Biochemist: The target is a bacterial ParB-like nuclease domain-containing protein: MLSEFQAKDIFRASTLPLLGISNIHVKRDIQKIQLGEKLSPLLLVRDSNNGKVIIADGYHRLCAITTVRLTLNS

The starting antibody Fv, numbered sequentially along each chain, is: VH: QVQLVQSGAEVKKPGASVKVSCKASGYTFTNHLTHWVRQAPGQGLEWMGWINLGNGKTNFAQIFQGRVTLTRDTSISTAYMDLNRLKSDDTAVYYCARGALEDEDDYPFILAVWGAGTTVTVSS VL: DIQMTQSPSSLSASVGDRVTITCQASQDILDLLNWYQQQPGKAPKLLIYDADNLHTGVPSRFSGSGSGTDFTFTISSLQPEDIGTYYCQQNFLGTTFGGGTKLEIK

A model of the two together, with the target as the first chain:
């Protein structure tokens, strides 16, 4: 289960920004959450040479889940 | 050109059930949602739920949970809405609706195509 | 459930007037709000989706704006055929319609 705490750590470790609803793929994924679709797991790859993590798959899904959680908590 | 054709008007007594049909004609895609929306006389629109015509999954507004059943027959591209334990305040026009073909997968809750409505009157 | 409060509940305006209708959501719904027109005796018709996108074939005098909790629908110059009731619909968490705004021509 992906938590808000875990998402924050993944963004920090990957140095990628939280994309918002101006990104069409993030908006689509927000709508899919309402349909009860199970989201595919993230695929993370360790970049040991640079001390960071690469999101090989699921970046837009992570942004969507994070956006929904933050919006509900505001 | 997609059309949603609904069954005819119904008159029911309190405590009965009603089944309204919504047949899609024209062009058919798999995994389409059909939404149901009702409107009591002089009142606003009230979303009831959706059914996925491809896999039969459903979702309902909380106030209809346990009273409404949504089904479909994929062989004739038809969705059905059953409402049981009818009360006089269930008197309404019942609409089916769906998204536009070109953006339906991206925008499943944008109701671009509507049926003409089915009037259900519940009176003693 | 997310409540949608639509204002005003009714209004009367003259041909050529600028008409403004608002919807307020009980919580943040991003830009996931649509606008519909229902003319007397007819099914609703989609006008605007995702706050500010005009649906295909809808005249350019119709527009929408807003995000978060406060949304505005505008008719820049009212025409006789614009009579009817206008509804907003949120689709961030489930879906909920506003109470509607009945528009009459003076």
């Amino acid at each position: 289960m992906l938590s808000e705490f875990q998402a924050k750590d993944i963004f920090r470790a990957s140095t990628l920004p939280l994309l918002g609803i101006s990104n069409i793929h993030v908006k689509r994924d927000i709508q899919k959450i309402q349909l009860g679709e199970k989201l595919s797991p993230l695929l993370l790859v360790r970049d040991s040479n640079n001390g960071k993590v690469i999101i090989a798959d699921g970046y837009h899904r992570l942004c969507a889940i994070t956006t929904v959680r933050l919006t509900l908590n505001s | 050109q997609v059309q949603l054709v609904q069954s005819g008007a119904e008159v029911k007594k309190p405590g009965a059930s009603v089944k309204v049909s919504c047949k899609a004609s024209g062009y058919t895609f798999t995994n389409h949602l059909t939404h149901w929306v009702r409107q009591a006389p002089g009142q606003g629109l009230e979303w009831m739920g959706w059914i996925n015509l491809g896999n039969g999954k459903t979702n309902f507004a909380q106030i209809f949970q346990g009273r409404v059943t949504l089904t479909r027959d994929t062989s004739i591209s038809t969705a059905y809405m059953d409402l049981n334990r009818l009360k006089s305040d269930d008197t309404a026009v019942y609409y089916c609706a769906r998204g536009a073909l070109e953006d339906e997968d991206d925008y499943p809750f944008i109701l671009a195509v509507w049926g003409a409505g089915t009037t259900v009157t519940v009176s003693s | 459930d997310i409540q949608m409060t639509q204002s005003p509940s009714s209004l009367s305006a003259s041909v050529g007037d600028r008409v403004t209708i608002t919807c307020q959501a009980s919580q943040d719904i991003l830009d996931l709000l649509n606008w519909y027109q229902q003319q007397p005796g007819k099914a609703p018709k989609l006008l605007i989706y995702d706050a500010d996108n005009l649906h295909t074939g809808v005249p350019s005098r119709f527009s929408g704006s807003g995000s978060g909790t406060d949304f505005t629908f505008t008719i820049s110059s009212l025409q006789p055929e614009d009579i009817g009731t206008y509804y907003c619909q949120q689709n961030f968490l489930g879906t909920t319609f506003g109470g509607g705004t009945k528009l009459e021509i003076k």

Structural biologist: Every structure and outcome here comes from predictions of the interface, with no measured affinities behind it.

Biochemist: What does VH p.Asp106Phe do?

Structural biologist: It is predicted to boost binding, and this mutant becomes the parent sequence. In CDR-H3, VH Asp106 lies against target Arg28 and forms a salt bridge with it. Phenylalanine stays against Arg28 and also reaches target Gln31, Lys32 and Leu35. Meanwhile, VH Asp103 takes over the salt bridge and adds a backbone hydrogen bond with Arg28, and VH Leu101 meets Leu35, although VL Leu32 leaves target Lys27. The ring probably helps by covering the leucine and the long side-chain stems on this helix.

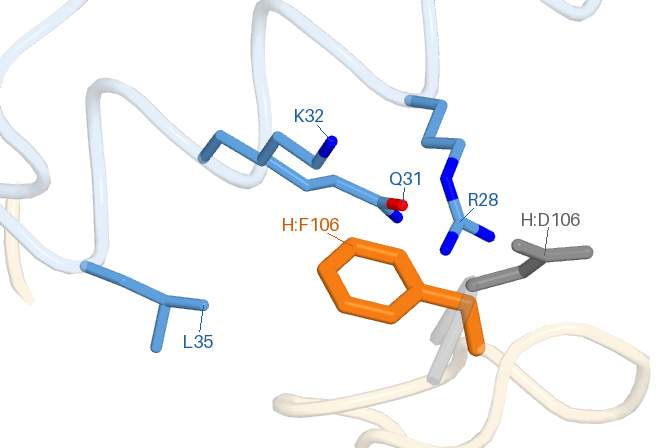
VH p.Asp106Phe, with the old side chain gray, the new one orange, and target Arg28, Gln31, Lys32 and Leu35 blue. Each close-up shows one of several predicted models, with close polar atoms joined by dashes; the text goes by what most predictions agree on, which may be fewer bonds.

Biochemist: How about VH p.Phe106Thr / VL p.Asp28Tyr?

Structural biologist: This mutant is predicted to bind far more weakly, with no reliable placement on the target. Threonine may be too small to replace the ring, or tyrosine may fit poorly where VL Asp28 touches target Thr71. Either edit could be responsible.

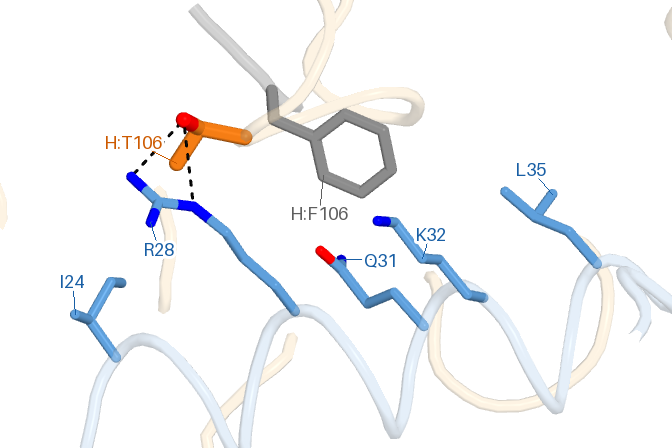
VH p.Phe106Thr beside target Ile24, Arg28, Gln31, Lys32 and Leu35.

Biochemist: And VL p.Phe92Gly, in CDR-L3?

Structural biologist: Predicted binding is about the same, so the parent sequence stays. The ring's contacts with target Val68, Thr71 and Leu72 disappear, but the backbone hydrogen bond to target Gln34 survives. VL Gln27 now hydrogen-bonds to the backbone of target Leu72, and VL Leu30 settles against that residue, which may compensate.

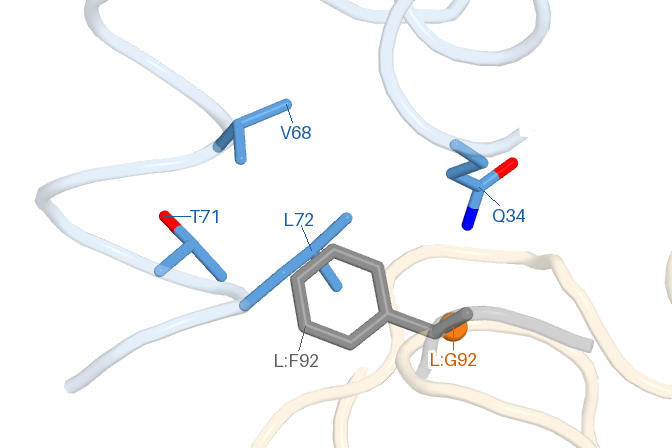
VL p.Phe92Gly with target Gln34, Val68, Thr71 and Leu72.

Biochemist: What comes of VH p.Asp103Glu / VL p.Asn91Phe?

Structural biologist: The pair is expected to enhance affinity, and both edits enter the parent sequence. VH Glu103 keeps the backbone hydrogen bond with target Arg28 but loses the salt bridge, while VL Phe91 bonds to target Gln34 through its backbone, just as asparagine does. These contacts don't explain the gain, and neither edit can be credited alone.

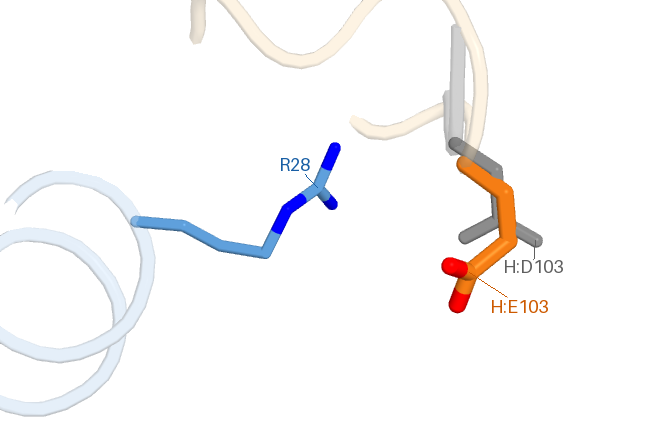
VH p.Asp103Glu next to target Arg28.

Biochemist: What about VL p.Asp52Ser / p.Phe91Tyr / p.Phe92Val / p.Leu93Ser?

Structural biologist: It is predicted to bind worse and is set aside. VL Val92 retains target Leu72 but loses Val68 and Thr71, and VL Ser93 gives up a glancing contact with Leu72. VL position 52 has no stable contact either way. The backbone bonds to target Gln34 persist, VL Tyr91 adds target Gln31, and VL Gln27 and Leu30 engage target Leu72. Since glycine at VL 92 sheds more packing without a penalty, the missing ring alone is an unconvincing explanation.

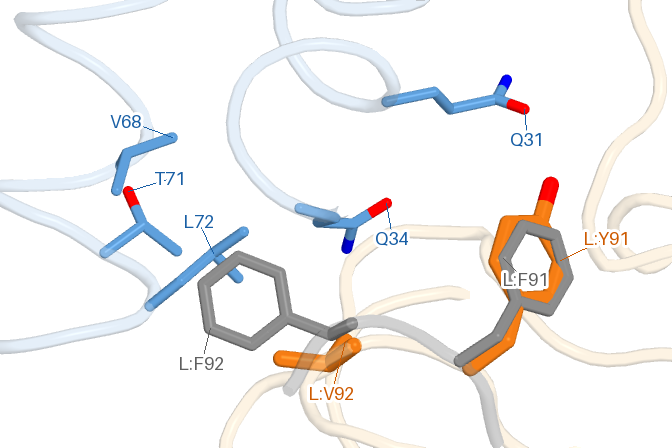
VL p.Phe91Tyr / p.Phe92Val among target Gln31, Gln34, Val68, Thr71 and Leu72.

Biochemist: How does VH p.Glu103Tyr / p.Phe109Ala / VL p.Leu30Thr / p.Asp50Glu fare?

Structural biologist: It is expected to be a much weaker binder, and no dependable complex emerges. In the parent sequence, VH Glu103 bonds with target Arg28, VH Phe109 covers target Gln31, Gln34 and Leu35, VL Leu30 rests on target Ile21, Thr67 and Thr71, and VL Asp50 pairs with target Lys27. Shrinking the hydrophobic side chains plausibly hurts, though the effects can't be separated.

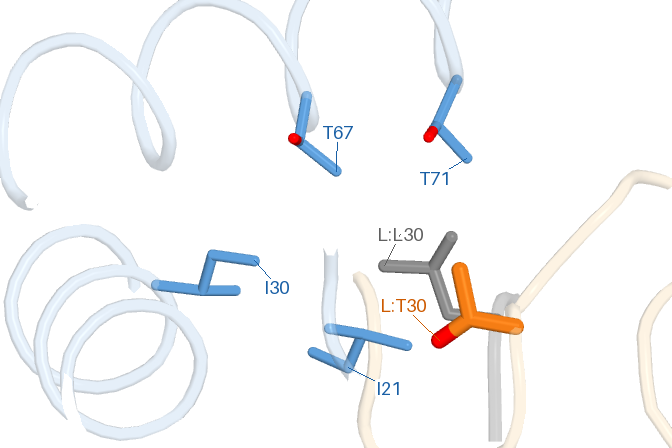
VL p.Leu30Thr, overlaid on the parent sequence's pose, with target Ile21, Ile30, Thr67 and Thr71.

Biochemist: And VH p.Phe106Leu / p.Pro108Ala / VL p.Phe92Val / p.Leu93Thr?

Structural biologist: These edits are predicted to diminish binding sharply, leaving the binding geometry uncertain. They trim VH Phe106 and Pro108, which together cover target Arg28, Gln31, Lys32 and Leu35, along with the VL residues beside target Leu72. Losing nonpolar surface on both chains at once may be too much.

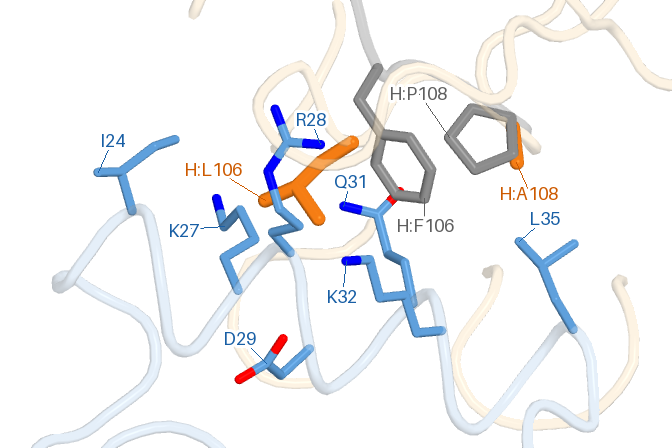
VH p.Phe106Leu / p.Pro108Ala, overlaid on the parent sequence's pose, near target Arg28, Gln31, Lys32 and Leu35.

Biochemist: What happens with VL p.Asp28Glu / p.Asp31Gly, in CDR-L1?

Structural biologist: Expected affinity is essentially unchanged, and neither edit is kept. VL Glu28 still touches target Thr71. VL Gly31 loses target Ile21 and the salt bridge to target Lys27, while VH Phe106 and Phe109 slip off target Lys32 and Gln31, respectively. That bridge seems dispensable, perhaps because VL Asp50 also pairs with the lysine.

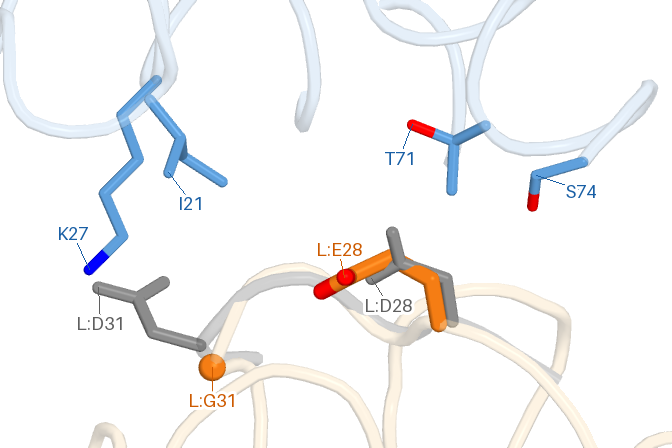
VL p.Asp28Glu / p.Asp31Gly with target Ile21, Lys27, Thr71 and Ser74.

Biochemist: What about VL p.Leu93Arg?

Structural biologist: The mutant is predicted to bind about as well as the parent sequence, which stays. Leucine only grazes target Leu72, whereas arginine lies against it, but the closer contact brings no evident benefit here.

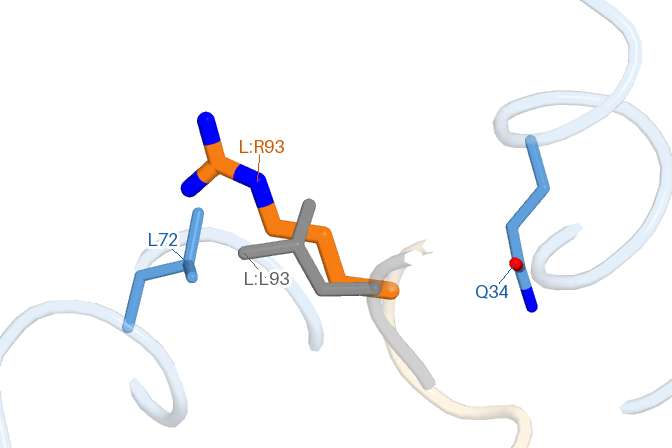
VL p.Leu93Arg near target Gln34 and Leu72.

Biochemist: And VL p.Leu30Phe / p.Phe91Tyr?

Structural biologist: That pair is expected to reduce affinity greatly. VL Phe30 keeps target Ile21 and Thr67 but loses Thr71. VL Asp28 also leaves Thr71, and VL Phe92 leaves target Leu72. New contacts form between VL Tyr91 and target Gln31, VL Leu32 and target Lys27, and VL Phe92 and target Ile30. The bulkier residue at VL 30 may push the loops off the Thr71 patch, although VL Tyr91 also appears in an earlier unfavorable mutant and could contribute.

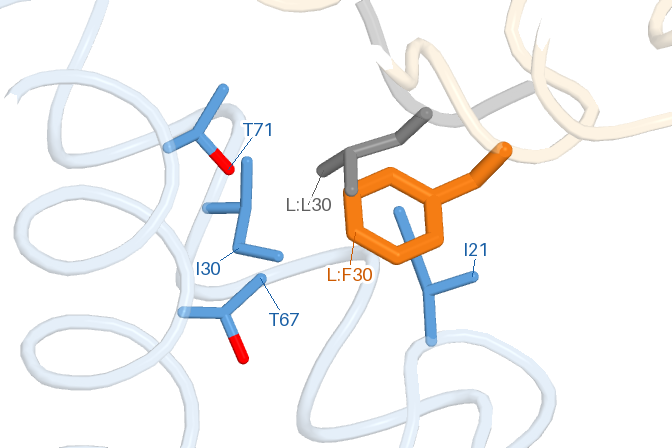
VL p.Leu30Phe beside target Ile21, Ile30, Thr67 and Thr71.

Biochemist: What does VH p.Tyr107Arg / p.Leu111Met / VL p.Phe92Gly / p.Leu93Arg give?

Structural biologist: This mutant is predicted to bind more tightly and becomes the parent sequence. VL Gly92 gives up the ring's packing while keeping its bond to target Gln34. VL Arg93 now hydrogen-bonds to the backbone of target Leu72, VL Gln27 bonds to the backbone of target Thr71 and Leu72, and VL Leu30 gains Leu72. VH Arg107 only brushes target Gln31, and VH Met111 makes no lasting contact, like both residues being replaced.

Removing the ring may let polar side chains reach backbone carbonyls near the end of the target helix. Each VL edit is neutral alone, so they may cooperate, but the VH edits could also matter.

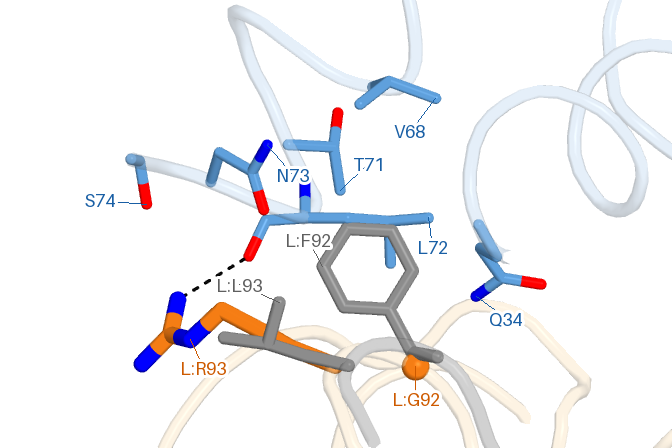
VL p.Phe92Gly / p.Leu93Arg with target Gln34, Val68, Thr71, Leu72, Asn73 and Ser74.

Biochemist: How about VL p.Gly92Val / p.Arg93Ser?

Structural biologist: It is predicted to bind far worse, without a trustworthy docked arrangement. Serine is probably too short for arginine's bond to target Leu72, and branched valine may constrain the backbone that meets target Gln34.

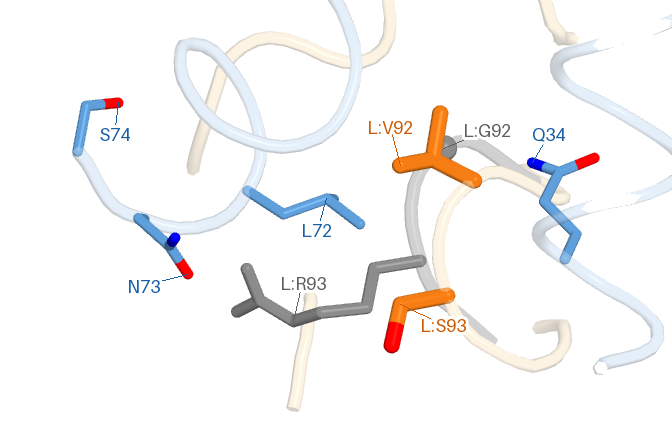
VL p.Gly92Val / p.Arg93Ser near target Gln34, Leu72, Asn73 and Ser74.

Biochemist: And VH p.Pro108Gln, in CDR-H3?

Structural biologist: A much weaker binder is expected. Proline sits against target Gln31 and Leu35, and glutamine keeps only Leu35. VH Leu101 also loses target Leu35, VH Phe106 loses target Lys32, and VH Lys57 loses target Gly36. New contacts from VH Phe106 to target Ile24 and VL Leu30 to target Thr67 don't make up for it. Proline's rigid ring likely holds the loop in shape.

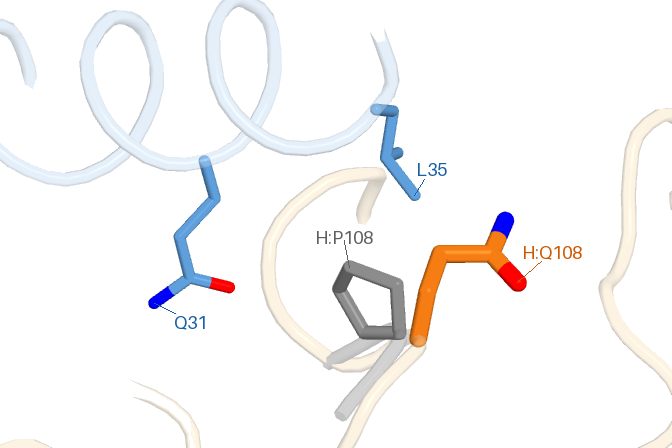
VH p.Pro108Gln beside target Gln31 and Leu35.

Biochemist: What does VL p.Asp31Ser do?

Structural biologist: It leaves predicted binding about level and isn't carried forward. Serine loses the salt bridge to target Lys27 and just skims target Ile21, while VH Lys57 leaves target Gly36. Again, this charge looks optional.

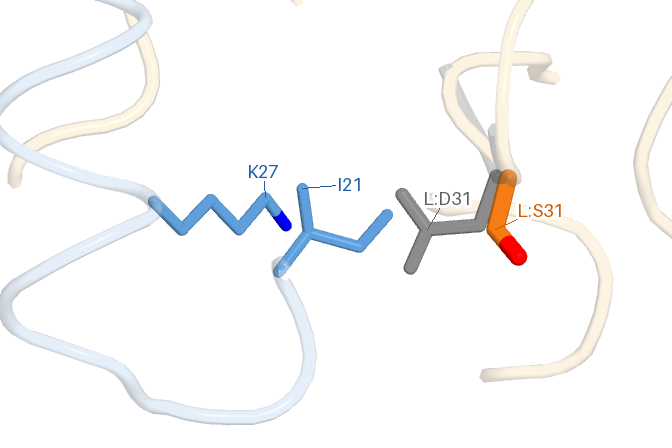
VL p.Asp31Ser with target Ile21 and Lys27.

Biochemist: What about VH p.Pro108Glu?

Structural biologist: It is predicted to diminish binding greatly. Like glutamine, glutamate keeps target Leu35, loses target Gln31 and costs VH Leu101 its contact with Leu35. Neutral and charged replacements both suffer, which suggests that the missing proline matters more than the charge.

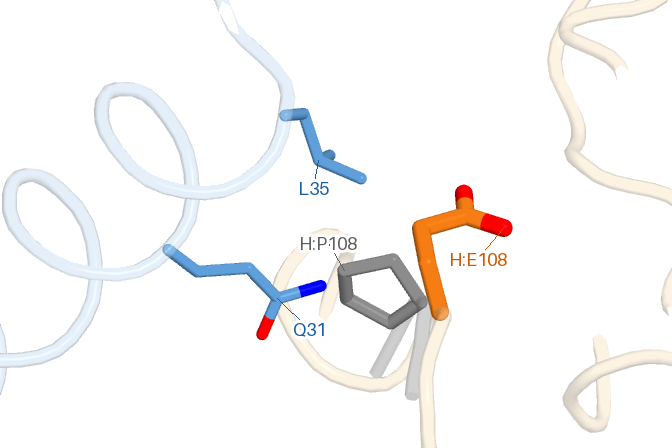
VH p.Pro108Glu next to target Gln31 and Leu35.

Biochemist: And VL p.Leu30Arg / p.Asp31Ser?

Structural biologist: This mutant is predicted to bind much more weakly, and its position on the target is unresolved. Since the serine edit alone is neutral, arginine is the likely cause. It puts a long, charged side chain where VL Leu30 nestles among target Ile21, Thr71 and Leu72.

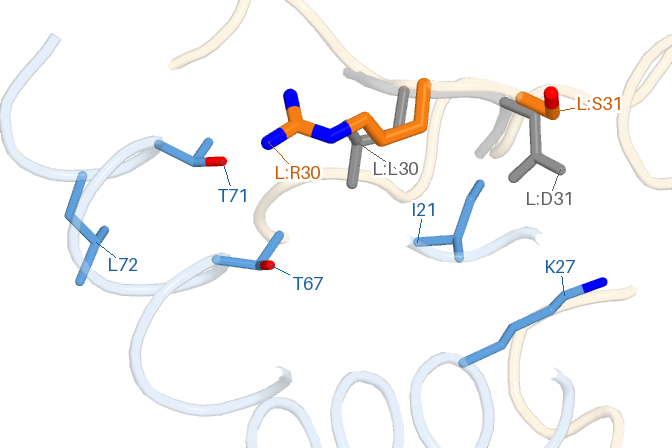
VL p.Leu30Arg / p.Asp31Ser among target Ile21, Lys27, Thr67, Thr71 and Leu72.

Biochemist: Which design comes out best overall?

Structural biologist: The one carrying VH p.Asp103Glu / p.Asp106Phe / p.Tyr107Arg / p.Leu111Met / VL p.Asn91Phe / p.Phe92Gly / p.Leu93Arg. It is predicted to bind far better than the start, with moderate confidence in the modelled interface. Its sequence is: VH: QVQLVQSGAEVKKPGASVKVSCKASGYTFTNHLTHWVRQAPGQGLEWMGWINLGNGKTNFAQIFQGRVTLTRDTSISTAYMDLNRLKSDDTAVYYCARGALEEEDFRPFIMAVWGAGTTVTVSS VL: DIQMTQSPSSLSASVGDRVTITCQASQDILDLLNWYQQQPGKAPKLLIYDADNLHTGVPSRFSGSGSGTDFTFTISSLQPEDIGTYYCQQFGRGTTFGGGTKLEIK

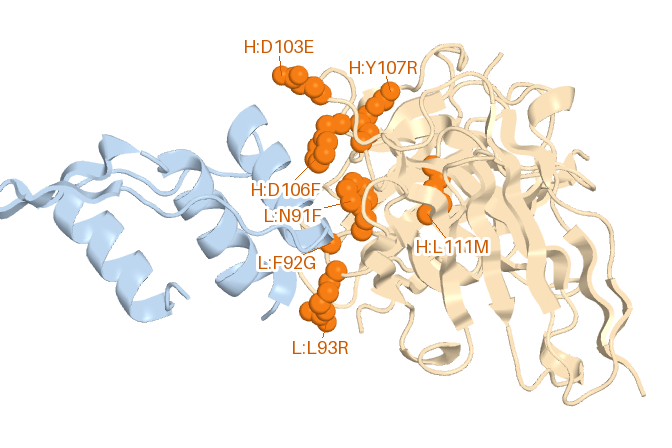
The whole final complex, with the target pale blue, the binder pale orange and side chains that differ from the start as orange spheres.

Biochemist: So what does this target want from a binder?

Structural biologist: The predictions favor hydrophobic cover over the target helix from Arg28 to Leu35. Phenylalanine at VH 106 and proline at VH 108 have the clearest support, with VH Leu33, Trp50, Leu101 and Phe109 also gathered around target Leu35.

On the VL side, they favor leucine at 30 against target Ile21, Thr71 and Leu72, and backbone hydrogen bonds from 91 and 92 to target Gln34. A tiny VL Gly92 goes well with long hydrogen-bond donors, VL Arg93 and Gln27, reaching the target backbone around Leu72. Acidic residues face target Lys27, though VL Asp31 can go while VL Asp50 remains.

The predictions argue against replacing VH Pro108. Less directly, since the edits come in combination, they also disfavor shrinking the CDR-H3 phenylalanines, putting an aromatic or charged residue at VL 30, and pairing valine at VL 92 with a short polar residue at VL 93.